The target was an SRPBCC domain-containing protein from Flavobacterium.

Target sequence: MASTIRVSEIYPVPPAEVWQALTDVHCMKFWYFNLKEFRAEPGFTFEFYGGKDENMQYLHRCTVLEVIPNKLLTYSWLYVGFKGISEVSFELTATAQGTLLQLTHSGISSFEQENKDFDCSEFQAGWNYILRISLKQYLTA

Starting minibinder sequence: MRARRRLLRRLRDELLAGIPEARRERAAEAIDEILAQANDPDIDEEELLRAVVRRLRTLREAHDTPSPFLPYIPLTPEEIDALVAYLERRIARQ

Co-folded model of the target and the binder:
């Protein structure tokens, strides 16, 4: 059983446009999270609430680990108040059809004992929605 | 620009009218974000309505998606479905 999620999708825009969507807070609010600030700089920490139940929101804390502009963005991912830590990586590759984005979310098994909402299938469903529906709609609208 | 702002204000009021009064304050930010996302000064009214429908359908998919990290959506599935149906009828009259 894999503790690593991999999702890939092709967007019909150049890598720089996908990169802007991933790193510009004014873009992110339309497809991802509504952050007050984001800087693609190692060590930058950001937080956001997520969860489908208005009365049971999970505070995510992420710290940027690696940045290669237009190519790679990696950050850690944990839940404040819960054990465990994971890592999310976005890799961009120019293709004939536009840009291939490959997401990897590793270390999700570190969360499994804390809450059923942190099961691997939950993260898989969320990333499929975010990348294949939300971001795709944003970049092709 | 003045005509577009009037259209957006009218659309906002129409969409909020489809939301129970007790829920309008909670729904208003979501509706404002949907309209801001869909608005493009270079598209006509029908294109704007279709963009709003697409955004609502995207949010409807989010309601069916289990996840600890997707944001809370202050529109119910029933409200989203009703707004889509309303807009599709309005588009059909175009």
């Amino acid at each position: 059983m894999a503790s690593t999620i991999r999702v890939s999708e092709i967007y019909p825009v150049p890598p720089a446009e996908v990169w802007q969507a991933l790193t510009d807070v004014h873009c992110m609010k339309f497809w991802y999270f509504n952050l007050k600030e984001f800087r693609a700089e190692p060590g930058f920490t950001f937080e956001f609430y997520g969860g489908k139940d208005e009365n049971m929101q999970y505070l995510h804390r992420c710290t940027v680990l690696e940045v290669i502009p237009n190519k790679l963005l990696t950050y850690s991912w944990l839940y404040v108040g819960f054990k465990g830590i994971s890592e999310v990586s976005f890799e961009l590759t120019a293709t004939a059809q536009g840009t291939l984005l490959q997401l990897t979310h590793s270390g999700i098994s570190s969360f499994e004992q804390e809450n059923k909402d942190f099961d691997c299938s939950e993260f898989q469903a969320g990333w499929n929605y975010i990348l294949r529906i939300s971001l795709k709609q944003y970049l092709t609208a | 620009m003045r005509a577009r702002r009037r259209l957006l204000r009218r659309l906002r009021d129409e969409l909020l009218a489809g939301i129970p009064e007790a829920r309008r304050e909670r729904a208003a930010e979501a509706i404002d974000e949907i309209l801001a996302q869909a608005n493009d000064p270079d598209i006509d009214e029908e294109e704007l309505l279709r963009a709003v429908v697409r955004r609502l359908r995207t949010l409807r998919e989010a309601h069916d998606t289990p996840s600890p990290f997707l944001p809370y959506i202050p529109l119910t599935p029933e409200e989203i479905d009703a707004l889509v149906a309303y807009l599709e009828r309005r588009i059909a009259r175009q």

Every structure and every effect on binding described here came from computational prediction, and none was measured.

## Candidate 1: S67A

With S67A, in the binder's loop after helix 3, predicted affinity increased. Ser67 had made a backbone hydrogen bond to the target's Glu122, whereas alanine only grazed Lys52, Glu122 and Gly126. Elsewhere, binder Phe69 gained contact with target Phe48 and Ile130, and binder Thr58 hydrogen-bonded to Gln137. The benefit may therefore have come from the neighbors settling differently. This candidate became the working design.

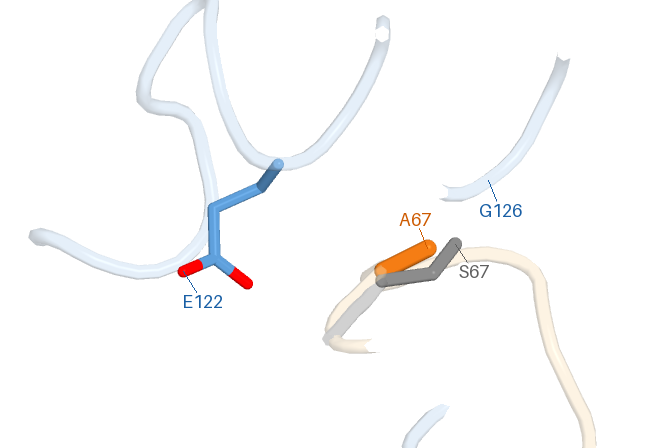
S67A beside target Glu122 and Gly126, with the old side chain gray, the new one orange and target residues blue. These views use one predicted model apiece and draw its polar contacts as dashes; the text counts only contacts that most of the models share.

## Candidate 2: P68W

The loop edit P68W was predicted to stabilize the complex. Proline had rested against the target's Tyr58, Tyr79, Phe118 and Phe123. Tryptophan kept those contacts and extended its packing to Gly50, Gly51, Met56, His60, Asp117 and Glu122. Its side chain hydrogen-bonded to the Asp117 backbone, while its own backbone bonded to Lys52 and Glu122. The large indole probably filled an aromatic pocket that proline had only partly occupied. The edit was carried forward.

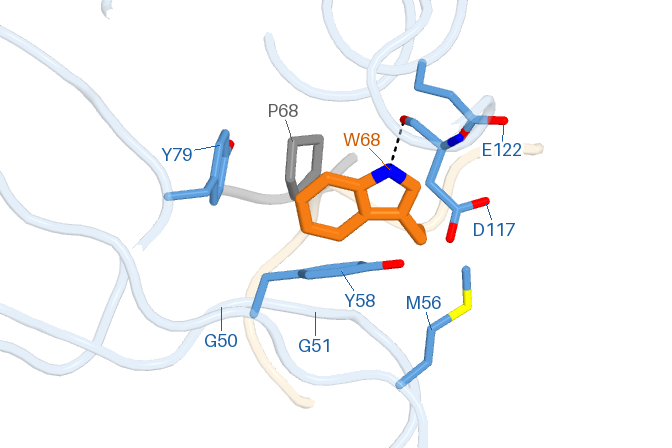
P68W among target Met56, Tyr58, Tyr79, Asp117 and Glu122, with the old binder laid onto the new pose.

## Candidate 3: E33L, T58Q, A67Q, Y72F

Together, E33L in helix 2, T58Q in helix 3, and A67Q and Y72F in the loop were far inferior by the score. Previously, binder Glu33 had brushed target Lys29 and Phe30, Thr58 had met Tyr129, Ala67 had touched Glu122, and Tyr72 had lain against Asp53 and Glu54. The variant could not be placed reliably, so no single edit could be blamed. None was kept.

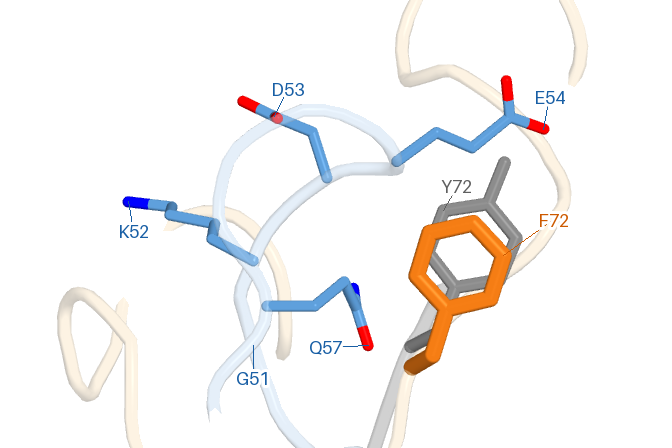
Y72F near target Gly51, Lys52, Asp53, Glu54 and Gln57.

## Candidate 4: E33A, R54L, F69H, Y72F

Predicted affinity decreased sharply with E33A and R54L in the helices plus F69H and Y72F in the loop. Binder Glu33 and Arg54 had been marginal to the interface, but Phe69 had nestled among target Phe33, Trp77, Phe123, Gly126 and Trp127. A more polar histidine might suit that aromatic pocket poorly, although four edits and an uncertain binding mode left this unproven. The working design stood.

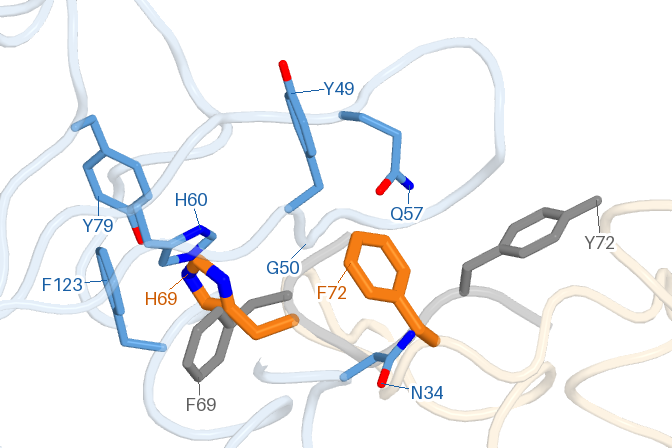
F69H and Y72F with target residues including Tyr49, His60, Tyr79 and Phe123.

## Candidate 5: L70N

The single loop edit L70N was expected to hurt binding badly. Leucine had leaned on the target's Lys52, Gly126 and Tyr129 while forming backbone hydrogen bonds with Gly51 and Lys52. With asparagine, no dependable arrangement emerged. Since asparagine could in principle make the same backbone bonds, the likely cause was the loss of a nonpolar side chain holding the loop in place. Leucine stayed.

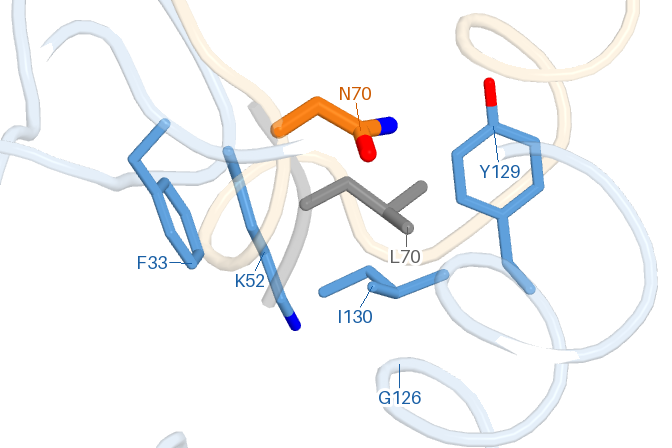
L70N amid target Phe33, Lys52, Gly126, Tyr129 and Ile130.

## Candidate 6: E61I, A67D, F69Q, P71L

Combining E61I in helix 3 with the loop edits A67D, F69Q and P71L was predicted to destabilize the complex severely. Binder Glu61 had contacted target Ile133, and Pro71 had fitted against Tyr32, Phe33 and Ile130. Aspartate at 67 might repel the target's Glu122, and glutamine removed the ring from the Phe69 pocket. Without a trustworthy structure, these remained conjectures, and the set was dropped.

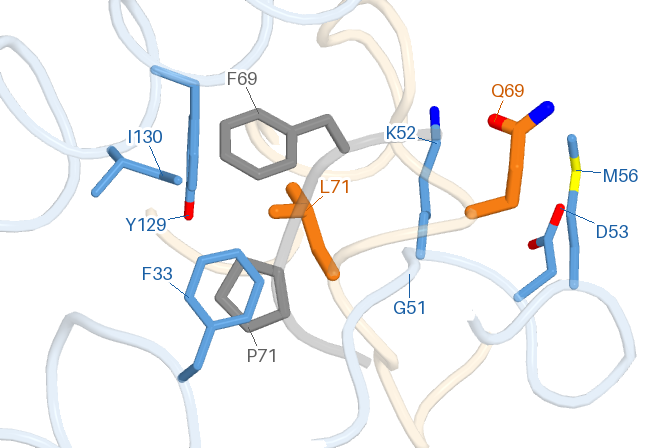
F69Q and P71L near target Phe33, Lys52, Tyr129 and Ile130, with the variant laid onto the earlier design's pose.

## Candidate 7: T65V

T65V, early in the loop, left predicted affinity about unchanged. Valine, similar in shape to threonine, retained the backbone hydrogen bond to target Lys52 and the contact with Ala125, and added Tyr129. Other contacts shifted both ways, with binder Leu70 gaining Ile130 and Pro71 losing Tyr32. The hydroxyl appeared dispensable, but the edit was not adopted.

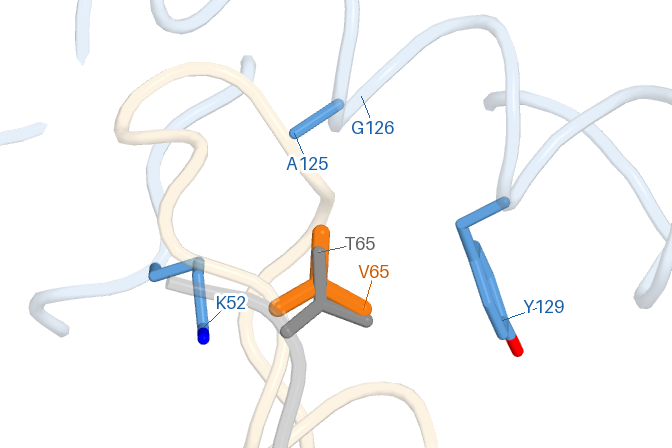
T65V beside target Lys52, Ala125, Gly126 and Tyr129.

## Candidate 8: E61P

By the score, E61P in helix 3 was far inferior. Glutamate had rested against target Ile133, whereas proline scarcely reached Gln137, and the binder sat differently on the target. Proline lacks the amide hydrogen needed for helical hydrogen bonding, so it plausibly distorted the helix leading into the binding loop. It was discarded.

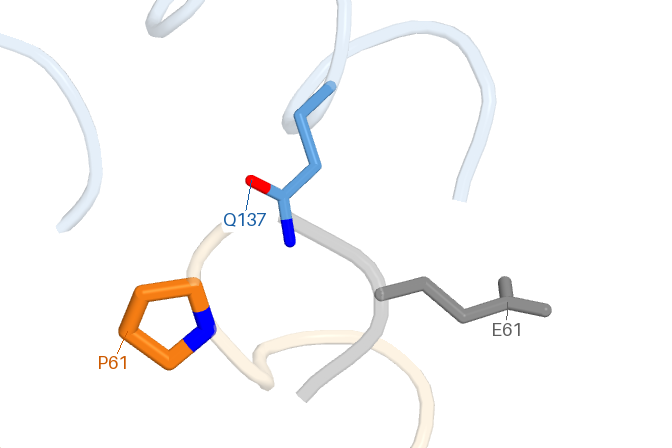
E61P near target Gln137, with the old binder laid onto the new pose.

## Candidate 9: E33N

In helix 2, E33N was expected neither to help nor to hurt. Glutamate had only skimmed the target's Lys29 and Phe30, and asparagine settled against Phe30. The negative charge apparently contributed little at this edge of the interface, despite the nearby lysine. The working design kept Glu33.

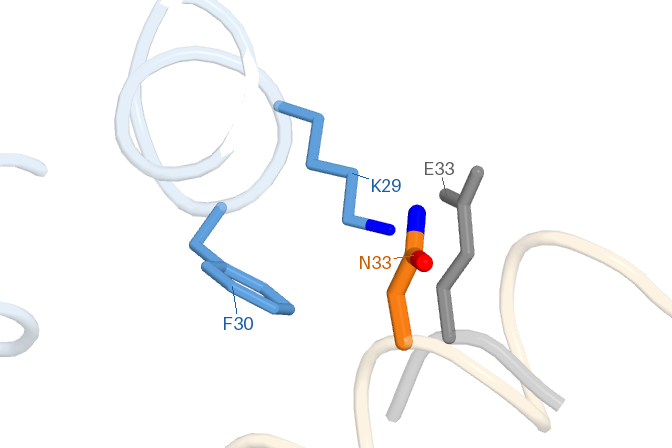
E33N beside target Lys29 and Phe30.

## Candidate 10: E61I, T65V, A67S, Y72M

Predicted affinity increased when E61I in helix 3 accompanied T65V, A67S and Y72M in the loop. Binder position 61 exchanged target Ile133 for Tyr129, which Val65 also reached, placing two nonpolar side chains against that ring. The restored Ser67 hydrogen-bonded to both the backbone and the side chain of Glu122. Met72 kept the backbone bond to Gly51 and the contact with Glu54, but lost Asp53.

T65V had been neutral alone, and this candidate could not apportion credit among the edits. All four entered the working design, alongside Trp68.

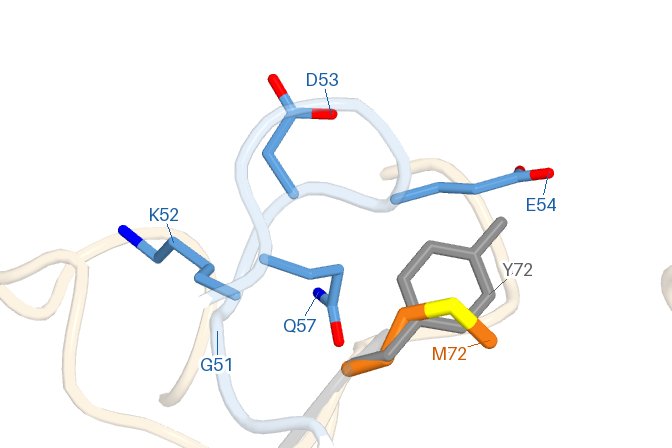
Y72M near target Gly51, Lys52, Asp53, Glu54 and Gln57.

## Candidate 11: S67K

The loop edit S67K was predicted to destabilize the complex greatly. Lysine formed a salt bridge with target Glu122 and touched Ala125, but gave up both serine hydrogen bonds. Binder Trp68 also lost His60, and binder His63 and Gln37 lost hydrogen bonds to Lys52 and Gln137. The long side chain probably unsettled the loop, costing more than the charge pairing returned. Serine was retained.

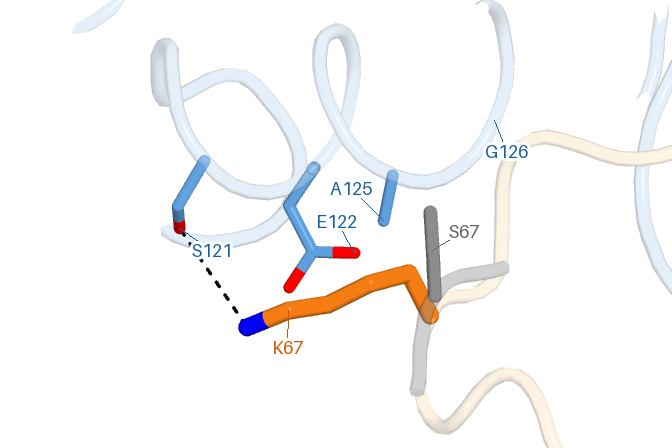
S67K beside target Ser121, Glu122, Ala125 and Gly126.

## Candidate 12: I61L

I61L, in helix 3, was about level with the working design by the score. Isoleucine had contacted target Tyr129, and leucine contacted Ile133 instead. Trading one hydrophobic partner for another seemed to cost nothing, suggesting that branching mattered little here. Ile61 remained.

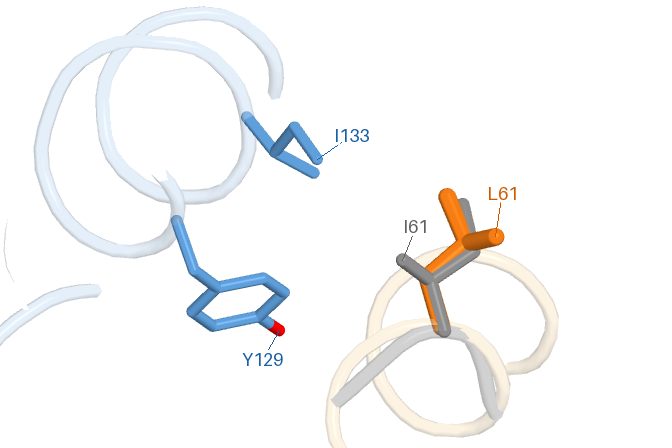
I61L with target Tyr129 and Ile133.

## Candidate 13: A36K, R55K, L70Q, I73M

The helix edits A36K and R55K, with L70Q and I73M in the loop, were expected to hurt binding heavily. Binder Ala36 had touched target Phe30, while Lys36 brought a positive charge close to Lys29. Position 55 swapped a hydrogen bond to the Phe30 backbone for one to Gln137. Gln70 lost Gly126, Ile130 and the backbone bond to Lys52, whereas Met73 preserved isoleucine's contacts with Lys52. Repulsion and a polar residue at 70 were both plausible causes, but neither was isolated, and the candidate was rejected.

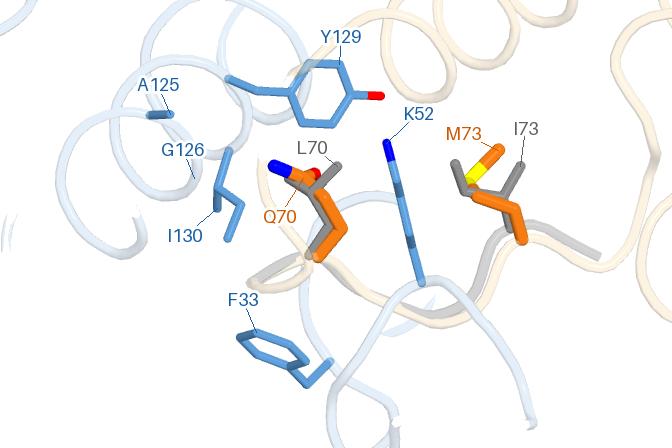
L70Q and I73M with target residues including Lys52, Gly126, Tyr129 and Ile130.

## Candidate 14: S67A

Applied to the current working design, S67A decreased predicted affinity. Alanine forfeited both hydrogen bonds to target Glu122, leaving only glancing contacts, and binder Trp68 lost Gly50. The same edit had been favorable in candidate 1, when proline occupied position 68 and serine bonded to Glu122 only through backbone. Serine's value thus seemed to depend on whether the surrounding loop positioned its hydroxyl well. Ser67 stayed.

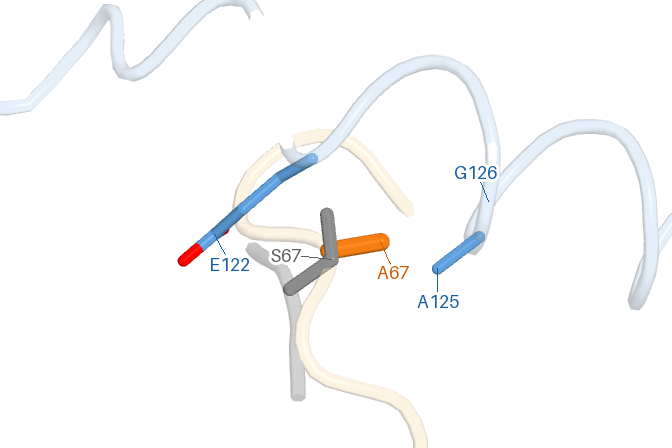
S67A beside target Glu122, Ala125 and Gly126.

## Candidate 15: R26M, V65K, F69L, P71K

R26M in helix 2, combined with V65K, F69L and P71K in the loop, was far inferior by the score. Binder Arg26 had hardly met target Glu54. The loop edits, however, put charges where Val65 had met Ala125 and Tyr129 and where Pro71 had met Tyr32, Phe33 and Ile130, and also removed the ring at 69. Lost nonpolar packing was a reasonable guess, but the modelled complex was too uncertain to confirm it. Nothing was carried forward.

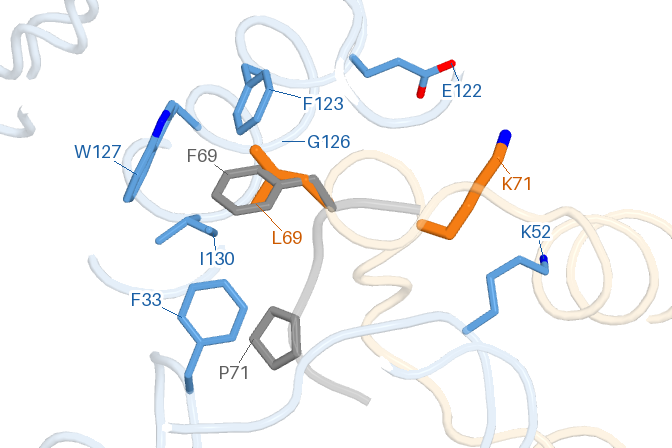
F69L and P71K with target residues including Phe33, Phe123, Trp127 and Ile130.

## Candidate 16: A62I, V65I, S67H, M72N

A steep decrease in predicted affinity followed A62I in helix 3 and V65I, S67H and M72N in the loop. Binder Ala62 and Val65 had both lain between target Lys52 and Tyr129, Ser67 against Glu122, and Met72 against Glu54. Enlarging the first three may have crowded the interface, though no credible placement was available to test that idea. The working design was unchanged.

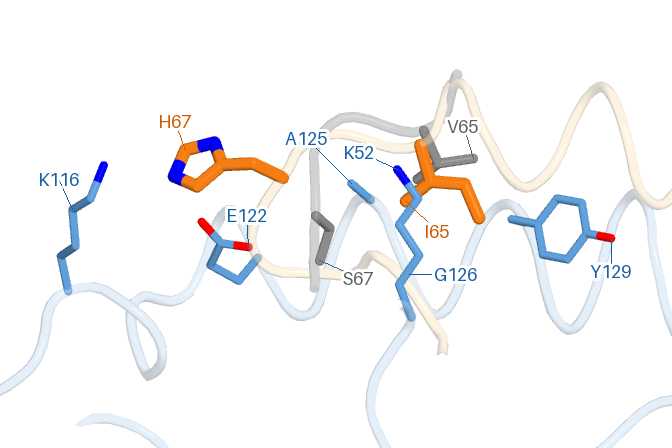
S67H and V65I near target Lys52, Glu122, Ala125 and Tyr129, with the variant laid onto the earlier design's pose.

## Candidate 17: F69Y

The loop edit F69Y was expected to hurt binding. Tyrosine touched the same target residues as phenylalanine: Phe33, Trp77, Phe123, Gly126 and Trp127. Elsewhere, binder Trp68 lost Gly50 and Glu33 lost Phe30. These contacts explained little, but the added hydroxyl found no hydrogen-bond partner on the target and may have been costly to bury. Phenylalanine was kept.

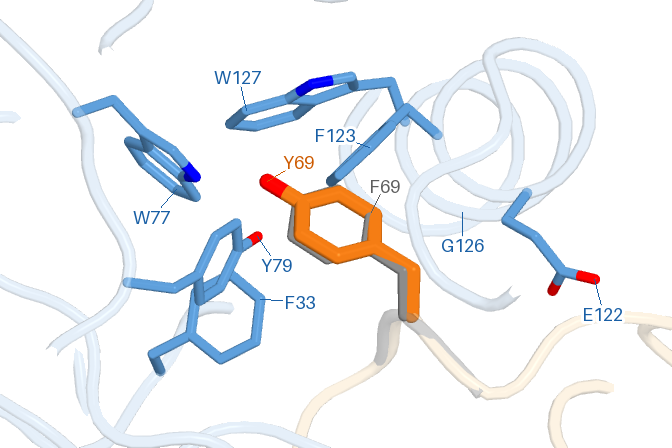
F69Y among target residues including Phe33, Trp77, Phe123 and Trp127.

## Candidate 18: W68N

W68N, in the loop, was predicted to destabilize the complex strongly. Asparagine kept hydrogen bonds to target Asp117 and Glu122 and added one to Tyr79. However, it lost tryptophan's contacts with Gly50, Gly51, His60 and Phe118, along with the backbone bond to Lys52. As the comparison with proline had suggested, filling this pocket seemed to matter most. The edit was not kept.

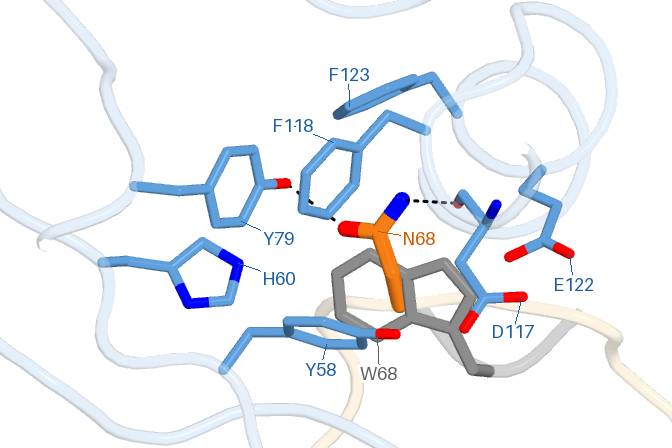
W68N among target residues including Tyr58, His60, Tyr79, Asp117 and Phe118.

## The design and the target's preferences

Candidate 10 was the best overall, far superior to the start by the score and with a confidently predicted interface. It carried E61I, T65V, P68W and Y72M, with position 67 back at its original serine.

Final sequence: MRARRRLLRRLRDELLAGIPEARRERAAEAIDEILAQANDPDIDEEELLRAVVRRLRTLRIAHDVPSWFLPMIPLTPEEIDALVAYLERRIARQ

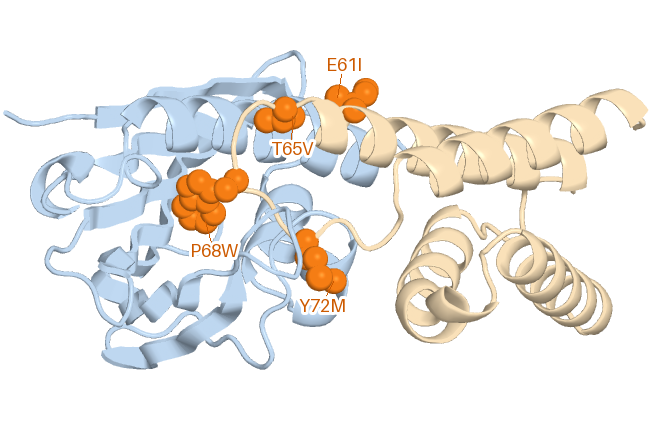
The final complex, with the target pale blue, the binder pale orange and side chains that differ from the start as orange spheres.

The predictions favored an interface carried by the binder's loop. They preferred a large aromatic, tryptophan, at 68 in the pocket lined by target Tyr58, His60, Tyr79, Phe118 and Phe123, an unsubstituted phenylalanine ring at 69 against Trp77 and Trp127, and a nonpolar leucine at 70 beside Tyr129 and Ile130. Position 67 did best when small, with serine bonding to Glu122 in the final loop. Backbone hydrogen bonds to target Gly51 and Lys52 ran along this segment, and binder Pro71 covered Tyr32 and Phe33, though it was never edited alone.

Toward the edges, the predictions accepted isoleucine or leucine at binder position 61, threonine or valine at 65, and glutamate or asparagine at 33. They disfavored proline at 61, lysine at 67 despite its salt bridge, a hydroxyl on the ring at 69, and small polar replacements at 68 or 70.